Nanobody mutations against a LigA subunit domain

The target was the extradiol ring-cleavage dioxygenase LigAB LigA subunit domain-containing protein from Acidobacteriota.

Target sequence: MSQRSVEQVIGRLATDEDFRRRFEAEREAVLQELIASGLPLTPVETRAILDLDFTACRRFARCIDARLQKISLRKFIQRRNDK

Starting nanobody, numbered sequentially along the chain: QVQLQESGGGLVQAGGSLRLSCTASGRSLRNYNLGWFRQAPGKDREFVAAIRWSSGSTDNAGSVKGRFTISRDNAKNTVYLQMNSLKPEDTAVYYCAAWFVVWSNTAENVLYWGQGTQVTVSS

This is the structural model for those sequences.
């Protein structure tokens, strides 16, 4: 069911900073890896995801409560260094 | 987005040759196959030829093997289809296409299409 796959990609973009950063840098490769691992995306869905406005994705992610966010290695290291 | 623009179609007599070009712009092509599909009147789009952009590896449909050659120019972001020994059966609209390397060479997998260029082979 490809709609569940779309929801998973959107959810990760909203809550997983490491995924967002990789998606921004190499989105075609990220999507091909997900498809190869068994995430069923149609070409229409894939094209729509490829065309996402990354700035809008980052703004939306900032609206989500930090307790719902996956902690990234960068933020973990940064938090330890900001003392 | 990947934008694709074809050129080179036209009218040619059977046995003749044409060369189609397709220039791609927008994103990096490194994760894509680029290639050609064609659609004759009343038929579905069918695979003609593909080149994996990163490796230069090619694949041709059986019906055109030995007659059509796909190639690329990396510096110009352009793929070419050299069509030799043309037959009336090759008459179709030819579409440049781009799709992920992980997918098979079928029209259902195409992410980006060109506008199409008519090739007409007269007897």
């Amino acid at each position: 069911m490809s709609q569940r796959s779309v929801e998973q990609v959107i959810g990760r973009l909203a809550t997983d900073e490491d995924f967002r950063r990789r998606f921004e840098a190499e989105r075609e490769a990220v999507l091909q890896e997900l498809i190869a691992s068994g995430l069923p995306l149609t070409p229409v869905e894939t094209r729509a995801i490829l065309d996402l406005d990354f700035t809008a994705c980052r703004r939306f992610a900032r609206c989500i409560d930090a307790r719902l966010q996956k902690i990234s290695l960068r933020k973990f290291i940064q938090r330890r260094n900001d003392k | 987005q990947v934008q694709l623009q074809e050129s080179g179609g036209g009218l040619v007599q059977a046995g003749g040759s044409l060369r189609l070009s397709c220039t791609a712009s927008g994103r990096s092509l490194r994760n894509y196959n680029l290639g050609w599909f064609r659609q004759a009147p009343g038929k579905d789009r069918e695979f003609v030829a593909a080149i994996r952009w990163s490796s230069g590896s090619t694949d041709n449909a059986g019906s055109v093997k030995g007659r059509f050659t796909i190639s690329r120019d990396n510096a110009k972001n352009t793929v070419y289809l050299q069509m030799n020994s043309l037959k009336p059966e090759d008459t179709a609209v030819y579409y440049c296409a781009a799709w992920f390397v992980v997918w098979s060479n079928t029209a259902e997998n195409v992410l980006y299409w060109g506008q199409g260029t008519q090739v007409t082979v007269s007897s």

All structures and binding effects here were inferred by computation rather than measured.

The first mutant combined S28A, S55D and W103L. Binder Ser28 and Ser55 had no steady target contact, while Trp103 in CDR3 lay against target Ile35, Pro43 and Thr46. The predicted strength of binding grew, and this became the working design. Ala28 and Asp55 stayed free, and Leu103 only grazed Ile35, so the contacts did not explain the gain.

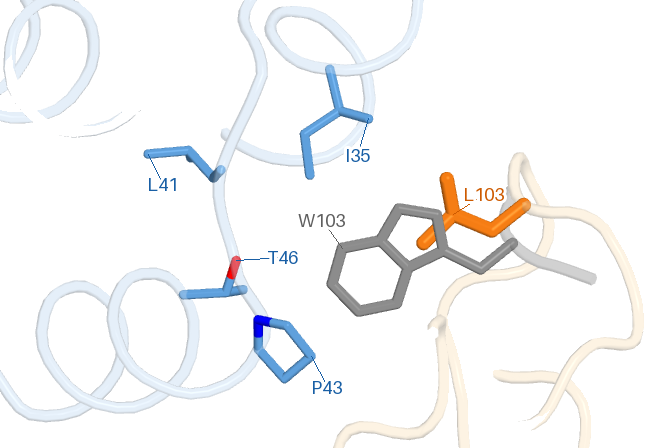
W103L beside target Ile35, Pro43 and Thr46, with the old side chain gray, the new one orange and target residues blue. Only one of the repeated predictions is pictured each time, with dashes for its possible hydrogen bonds; the text follows the consensus of the predictions, so the two can differ.

Next came F100H, V102M and L111F, all in CDR3. Phe100 had rested against target Glu28, Leu31, Gln32, Ile35 and Thr46, Val102 against Gln32, and Leu111 against Pro43 and Thr46. These mutations seemed to leave predicted affinity far lower. No reliable binding arrangement emerged; polar histidine may have suited the largely nonpolar patch beneath Phe100 poorly.

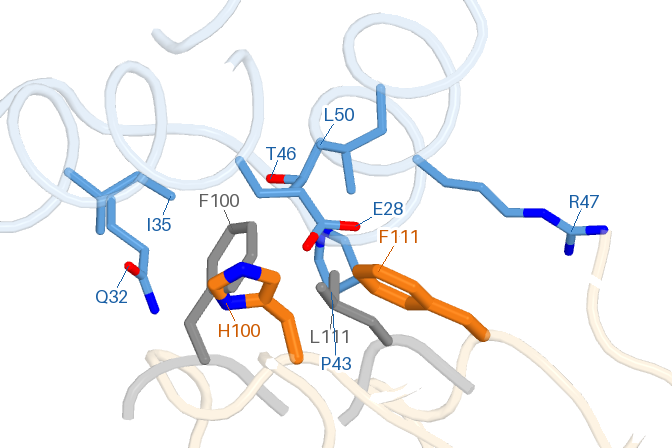
F100H and L111F near target Ile35, Pro43 and Thr46.

F100L, L111V and Y112R changed the binder's Phe100 and Leu111 again, along with Tyr112, which leaned on target Arg47. The set was predicted to destabilize binding. Arg112 formed a salt bridge with target Asp51, while binder Arg27 lost its own. Leu100 no longer reached target Ile35 or Thr46, and Val111 shifted to Arg47 and Leu50, suggesting that smaller side chains covered the nonpolar surface less well.

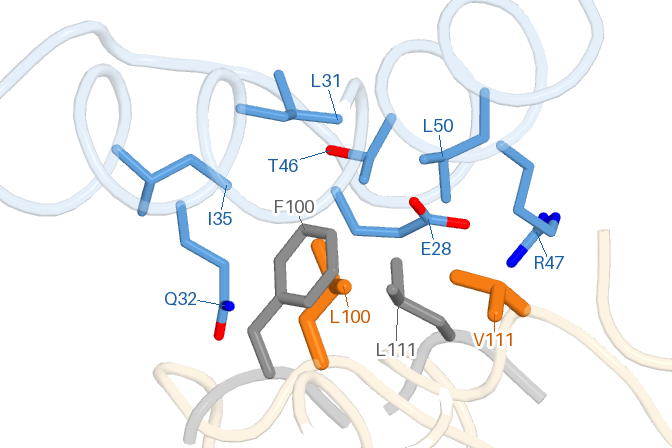
F100L and L111V near target Ile35, Thr46 and Leu50.

V102N, E108F and L111E replaced a valine against target Gln32, a glutamate skimming Pro43, and the leucine over Pro43 and Thr46. With these in place, the binder was predicted to underperform the working design badly. Its placement was uncertain, though burying a charge at position 111 would plausibly be costly.

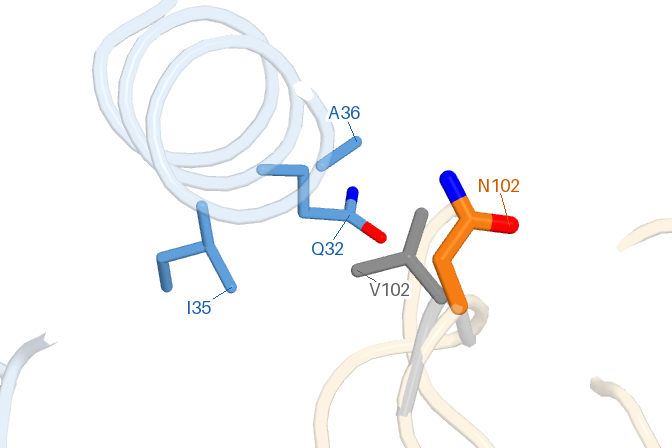
V102N, laid onto the earlier pose, near target Gln32 and Ile35.

Y32N, F100L and Y112Q removed aromatic rings that met target Glu28, the patch around Ile35, and Arg47, respectively. The mutant was predicted to be strongly affinity-lowering. It could not be positioned reliably, perhaps because so much broad packing surface went at once.

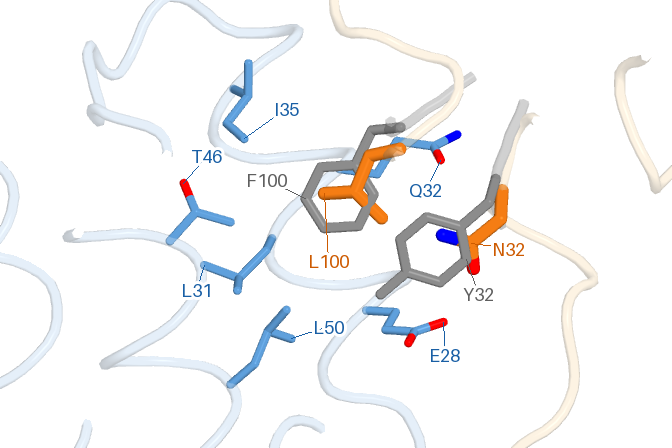
F100L and Y32N near target Glu28, Leu31 and Ile35.

R27P, N31G and Y32H turned to CDR1. Binder Arg27 had formed salt bridges with target Glu28 and Asp51, Asn31 had hydrogen-bonded to Gln32, and Tyr32 had touched Glu28. Predicted binding strength shrank sharply. His32 still met Glu28 and Gly31 bonded to Gln32 through its backbone, but Pro27 had no lasting contact, and binder Val101 lost its backbone bond to Gln32. Losing the charge pairing probably contributed.

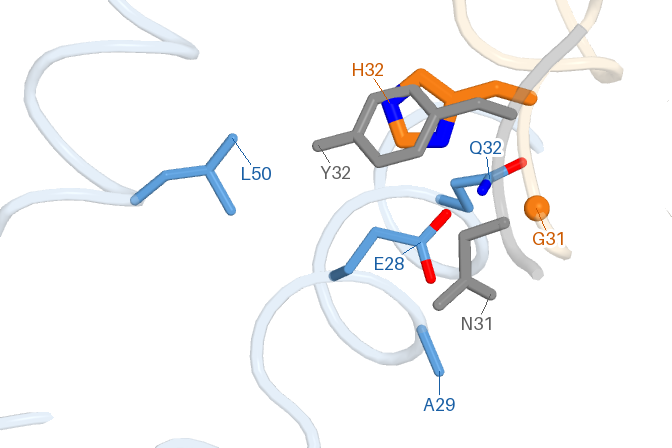
N31G and Y32H beside target Glu28 and Gln32.

N31T, F100V and E108V altered the binder's asparagine at target Gln32, its central phenylalanine and its light touch on Pro43. Modelled affinity appeared far lower. No dependable complex was found; valine was probably too short to span the surface that Phe100 covered.

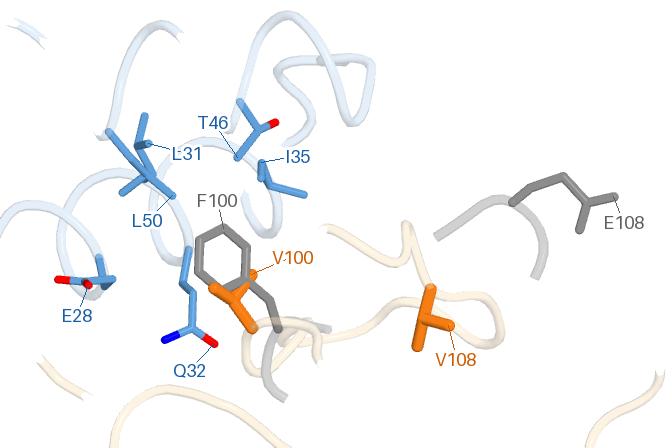
F100V and E108V, laid onto the earlier pose, with target Leu31, Ile35 and Thr46.

R27Y, Y32R and V102I changed two CDR1 residues touching target Glu28 and the valine beside Gln32. The computed verdict was severe destabilization of binding. With the placement unresolved, nothing showed that an arginine at binder position 32 could replace the one lost at 27.

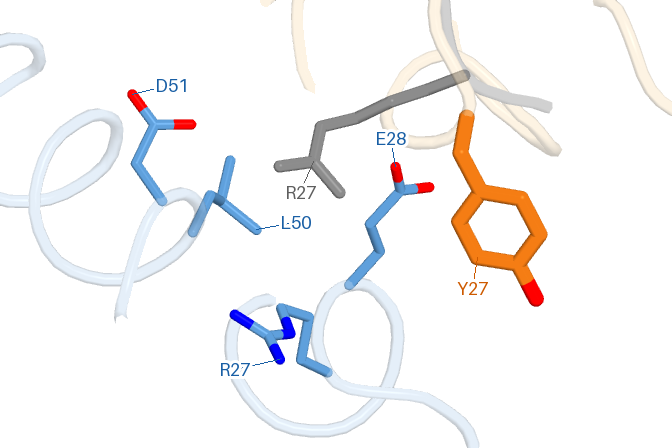
R27Y near target Arg27, Glu28 and Asp51.

R27Y returned with V110L and L111T. Besides the salt-bridging arginine, these replaced Val110, which brushed target Pro43 and Arg47, and Leu111, whose backbone bonded to Arg47. The binder was predicted to fall far behind the working design. Its position was unclear, but giving up both charge pairing and nonpolar cover was a plausible cause.

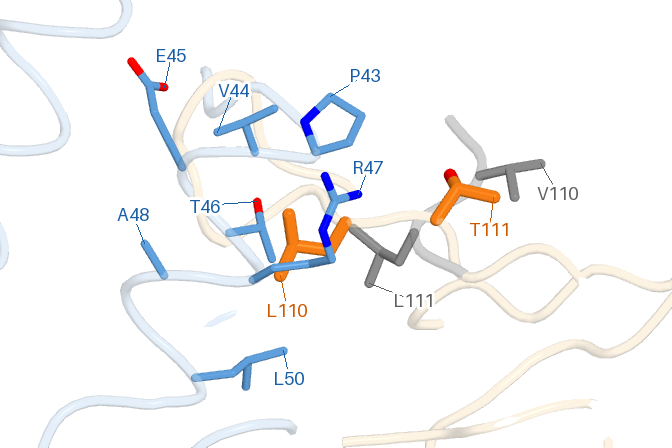
L111T and V110L, laid onto the earlier pose, near target Pro43, Thr46 and Arg47.

V110I, L111G and Y112K rewrote the CDR3 stretch facing target Pro43, Thr46 and Arg47. The prediction marked them as greatly affinity-lowering. No trustworthy arrangement resulted. Glycine offered no side chain for packing, and lysine may have been repelled by Arg47.

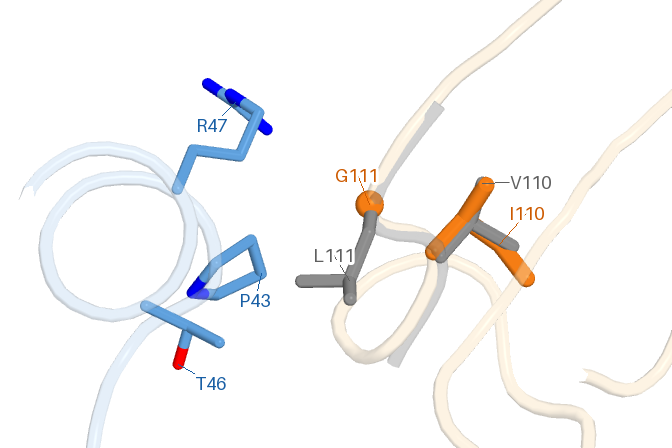
L111G and V110I, laid onto the earlier pose, near target Pro43, Thr46 and Arg47.

F100L, V101N and L111F changed Phe100 and Leu111, which both reached target Thr46, and Val101, whose backbone bonded to Gln32. Computed binding strength dropped steeply. Asn101 kept that bond and Phe111 spread onto target Leu50, but Leu100 lost Leu31, Ile35 and Thr46. Extra contact at the edge apparently could not repay a loss at the center.

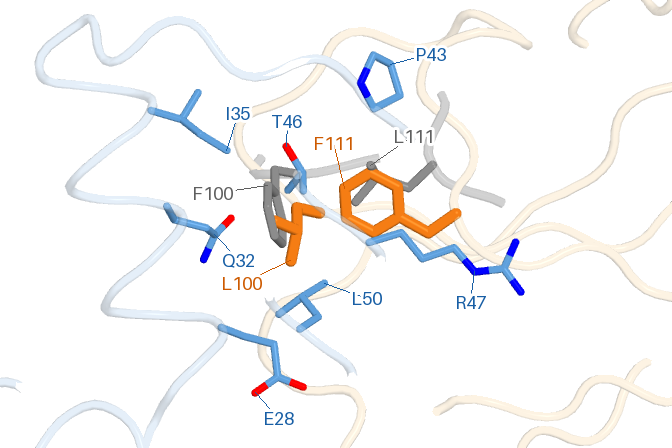
F100L and L111F near target Ile35, Thr46 and Leu50.

Y32L, F100N and L103I replaced the ring at target Glu28, the central ring, and the leucine grazing Ile35. They seemed to leave predicted affinity much lower. The complex was too uncertain to interpret, although small, polar asparagine was an unlikely substitute for phenylalanine.

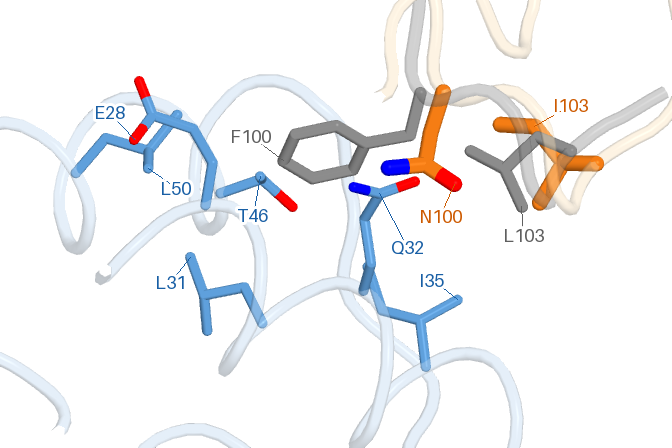
F100N and L103I, laid onto the earlier pose, near target Leu31, Ile35 and Thr46.

N33R and L34I changed CDR1 residues without steady target contact, and V101L changed one that met target Gln32 through its backbone. The set was predicted to stabilize binding and became the working design. Arg33 and Ile34 stayed off the target, and Leu101 kept the bond. Binder Ala28 now touched target Glu28, while binder Arg27 lost its bridge to Asp51. These shifts gave no clear explanation.

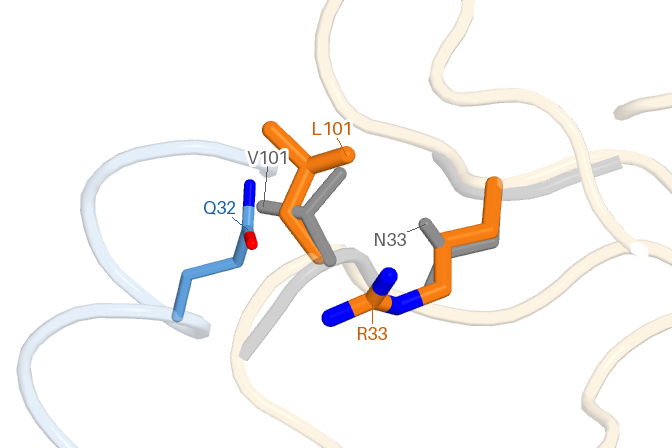
V101L and N33R, shown with target Gln32.

L101F, V102K and Y112D replaced two residues with backbone bonds to target Gln32 and the tyrosine against Arg47. The binder was predicted to roughly match the working design, which was retained. Lys102 formed a salt bridge with target Glu33, and Asp112 with Arg47. Losses elsewhere, including hydrogen bonds from binder Gln1 to target Asp51 and from the Asn31 backbone to target Gln32, may have offset them.

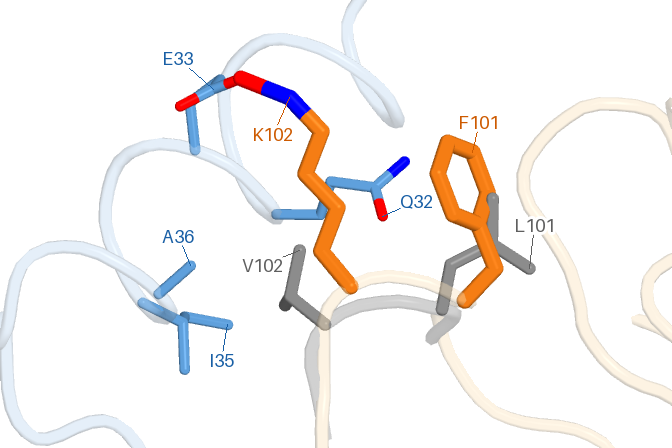
V102K and L101F beside target Gln32 and Glu33.

R30E, L101S and V102K changed a CDR1 arginine with no lasting contact and the same pair at target Gln32. The mutant was predicted to be affinity-enhancing and became the working design. Glu30 stayed free, Ser101 added a side-chain hydrogen bond to Gln32, and Lys102 again paired with target Glu33. Polar partners probably suited this polar stretch of helix, though no single mutation could be credited.

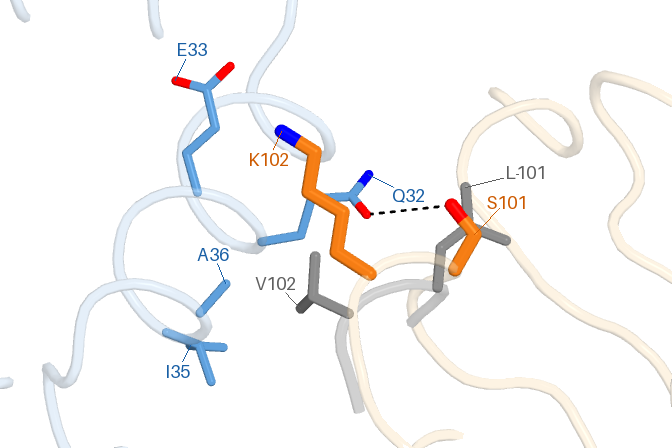
V102K and L101S beside target Gln32 and Glu33.

R27F, Y32F and E108G altered the binder's arginine and tyrosine at target Glu28 and its glutamate skimming Pro43. Predicted binding strength declined. Phe32 and Gly108 kept similar contacts, but Phe27 held none, and binder Gln1 and Asn31 each lost a hydrogen bond. The missing salt bridge was a likely contributor.

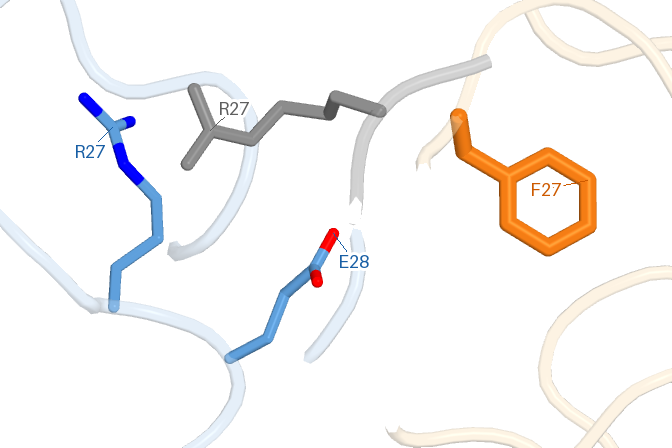
R27F near target Arg27 and Glu28.

A28S, K102V and L103Y replaced the binder's alanine against target Glu28, its lysine paired with Glu33, and its leucine now against Ile35 and Ala36. Modelled affinity appeared to end up far lower. Tyr103 bonded to the backbone of target Leu41, but Ser28 lost contact and Val102 could not pair with Glu33, losses that may have outweighed the new bond.

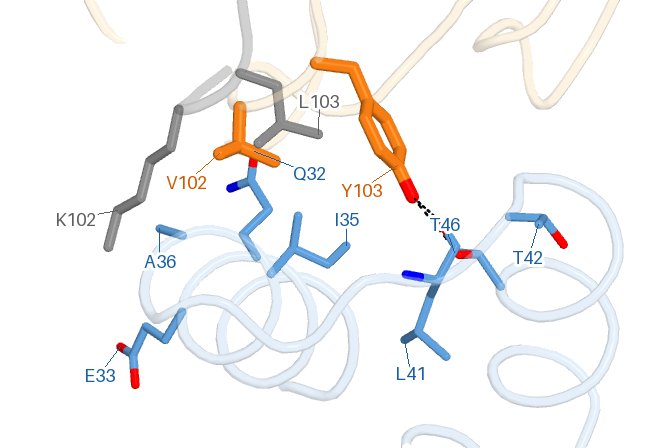
K102V and L103Y near target Glu33, Ile35 and Leu41.

N31E, Y32H and L103Y changed the binder residues meeting target Gln32, Glu28 and Ile35, respectively. They were predicted to destabilize binding heavily. No convincing arrangement was found; the new glutamate may have been repelled by target Glu28.

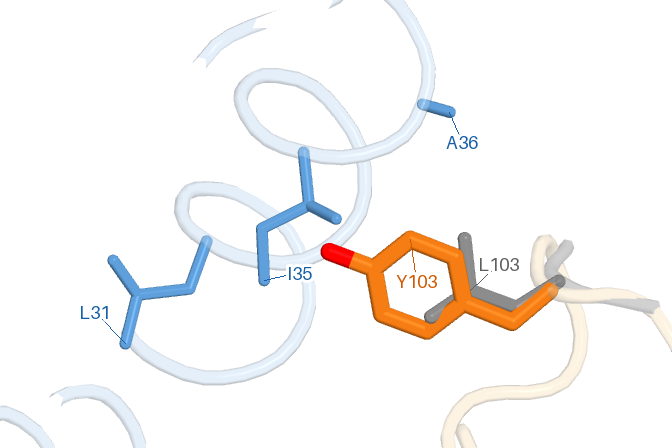
L103Y, laid onto the earlier pose, near target Leu31, Ile35 and Ala36.

The best design overall carried S28A, R30E, N33R, L34I, S55D, V101S, V102K and W103L. It was predicted to bind far better than the start, with a confidently modelled interface.

Final sequence: QVQLQESGGGLVQAGGSLRLSCTASGRALENYRIGWFRQAPGKDREFVAAIRWSDGSTDNAGSVKGRFTISRDNAKNTVYLQMNSLKPEDTAVYYCAAWFSKLSNTAENVLYWGQGTQVTVSS

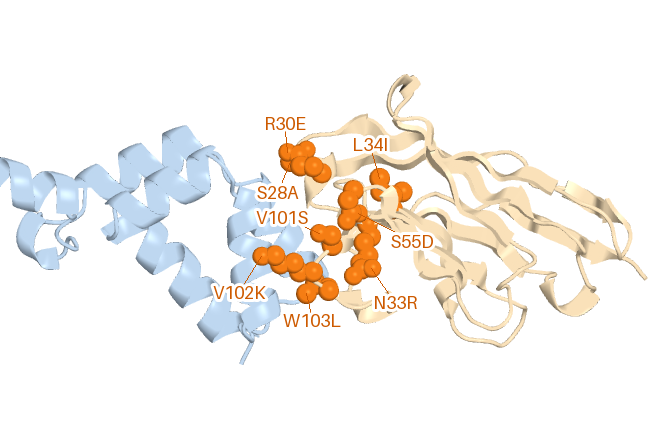
The final complex, with the target pale blue, the binder pale orange and side chains differing from the start as orange spheres.

The predictions favored a binder with a nonpolar center and well-matched polar edges, although mutations always came in groups, leaving individual roles inferred. At the center, they favored Phe100 across target Leu31, Ile35, Thr46 and Leu50, with Leu111 over Pro43, Thr46 and Arg47, and Leu103 beside Ile35 and Ala36. In CDR1, they favored positively charged Arg27 and aromatic Tyr32 against target Glu28. Target Gln32 was best served by hydrogen bonds from Asn31, Ser101 and the CDR3 backbone, and target Glu33 by Lys102. The predictions argued against smaller or polar side chains at binder positions 100 and 111, removing the charge at 27, replacing Asn31 or Tyr32, and placing a positive charge at 112 beside target Arg47.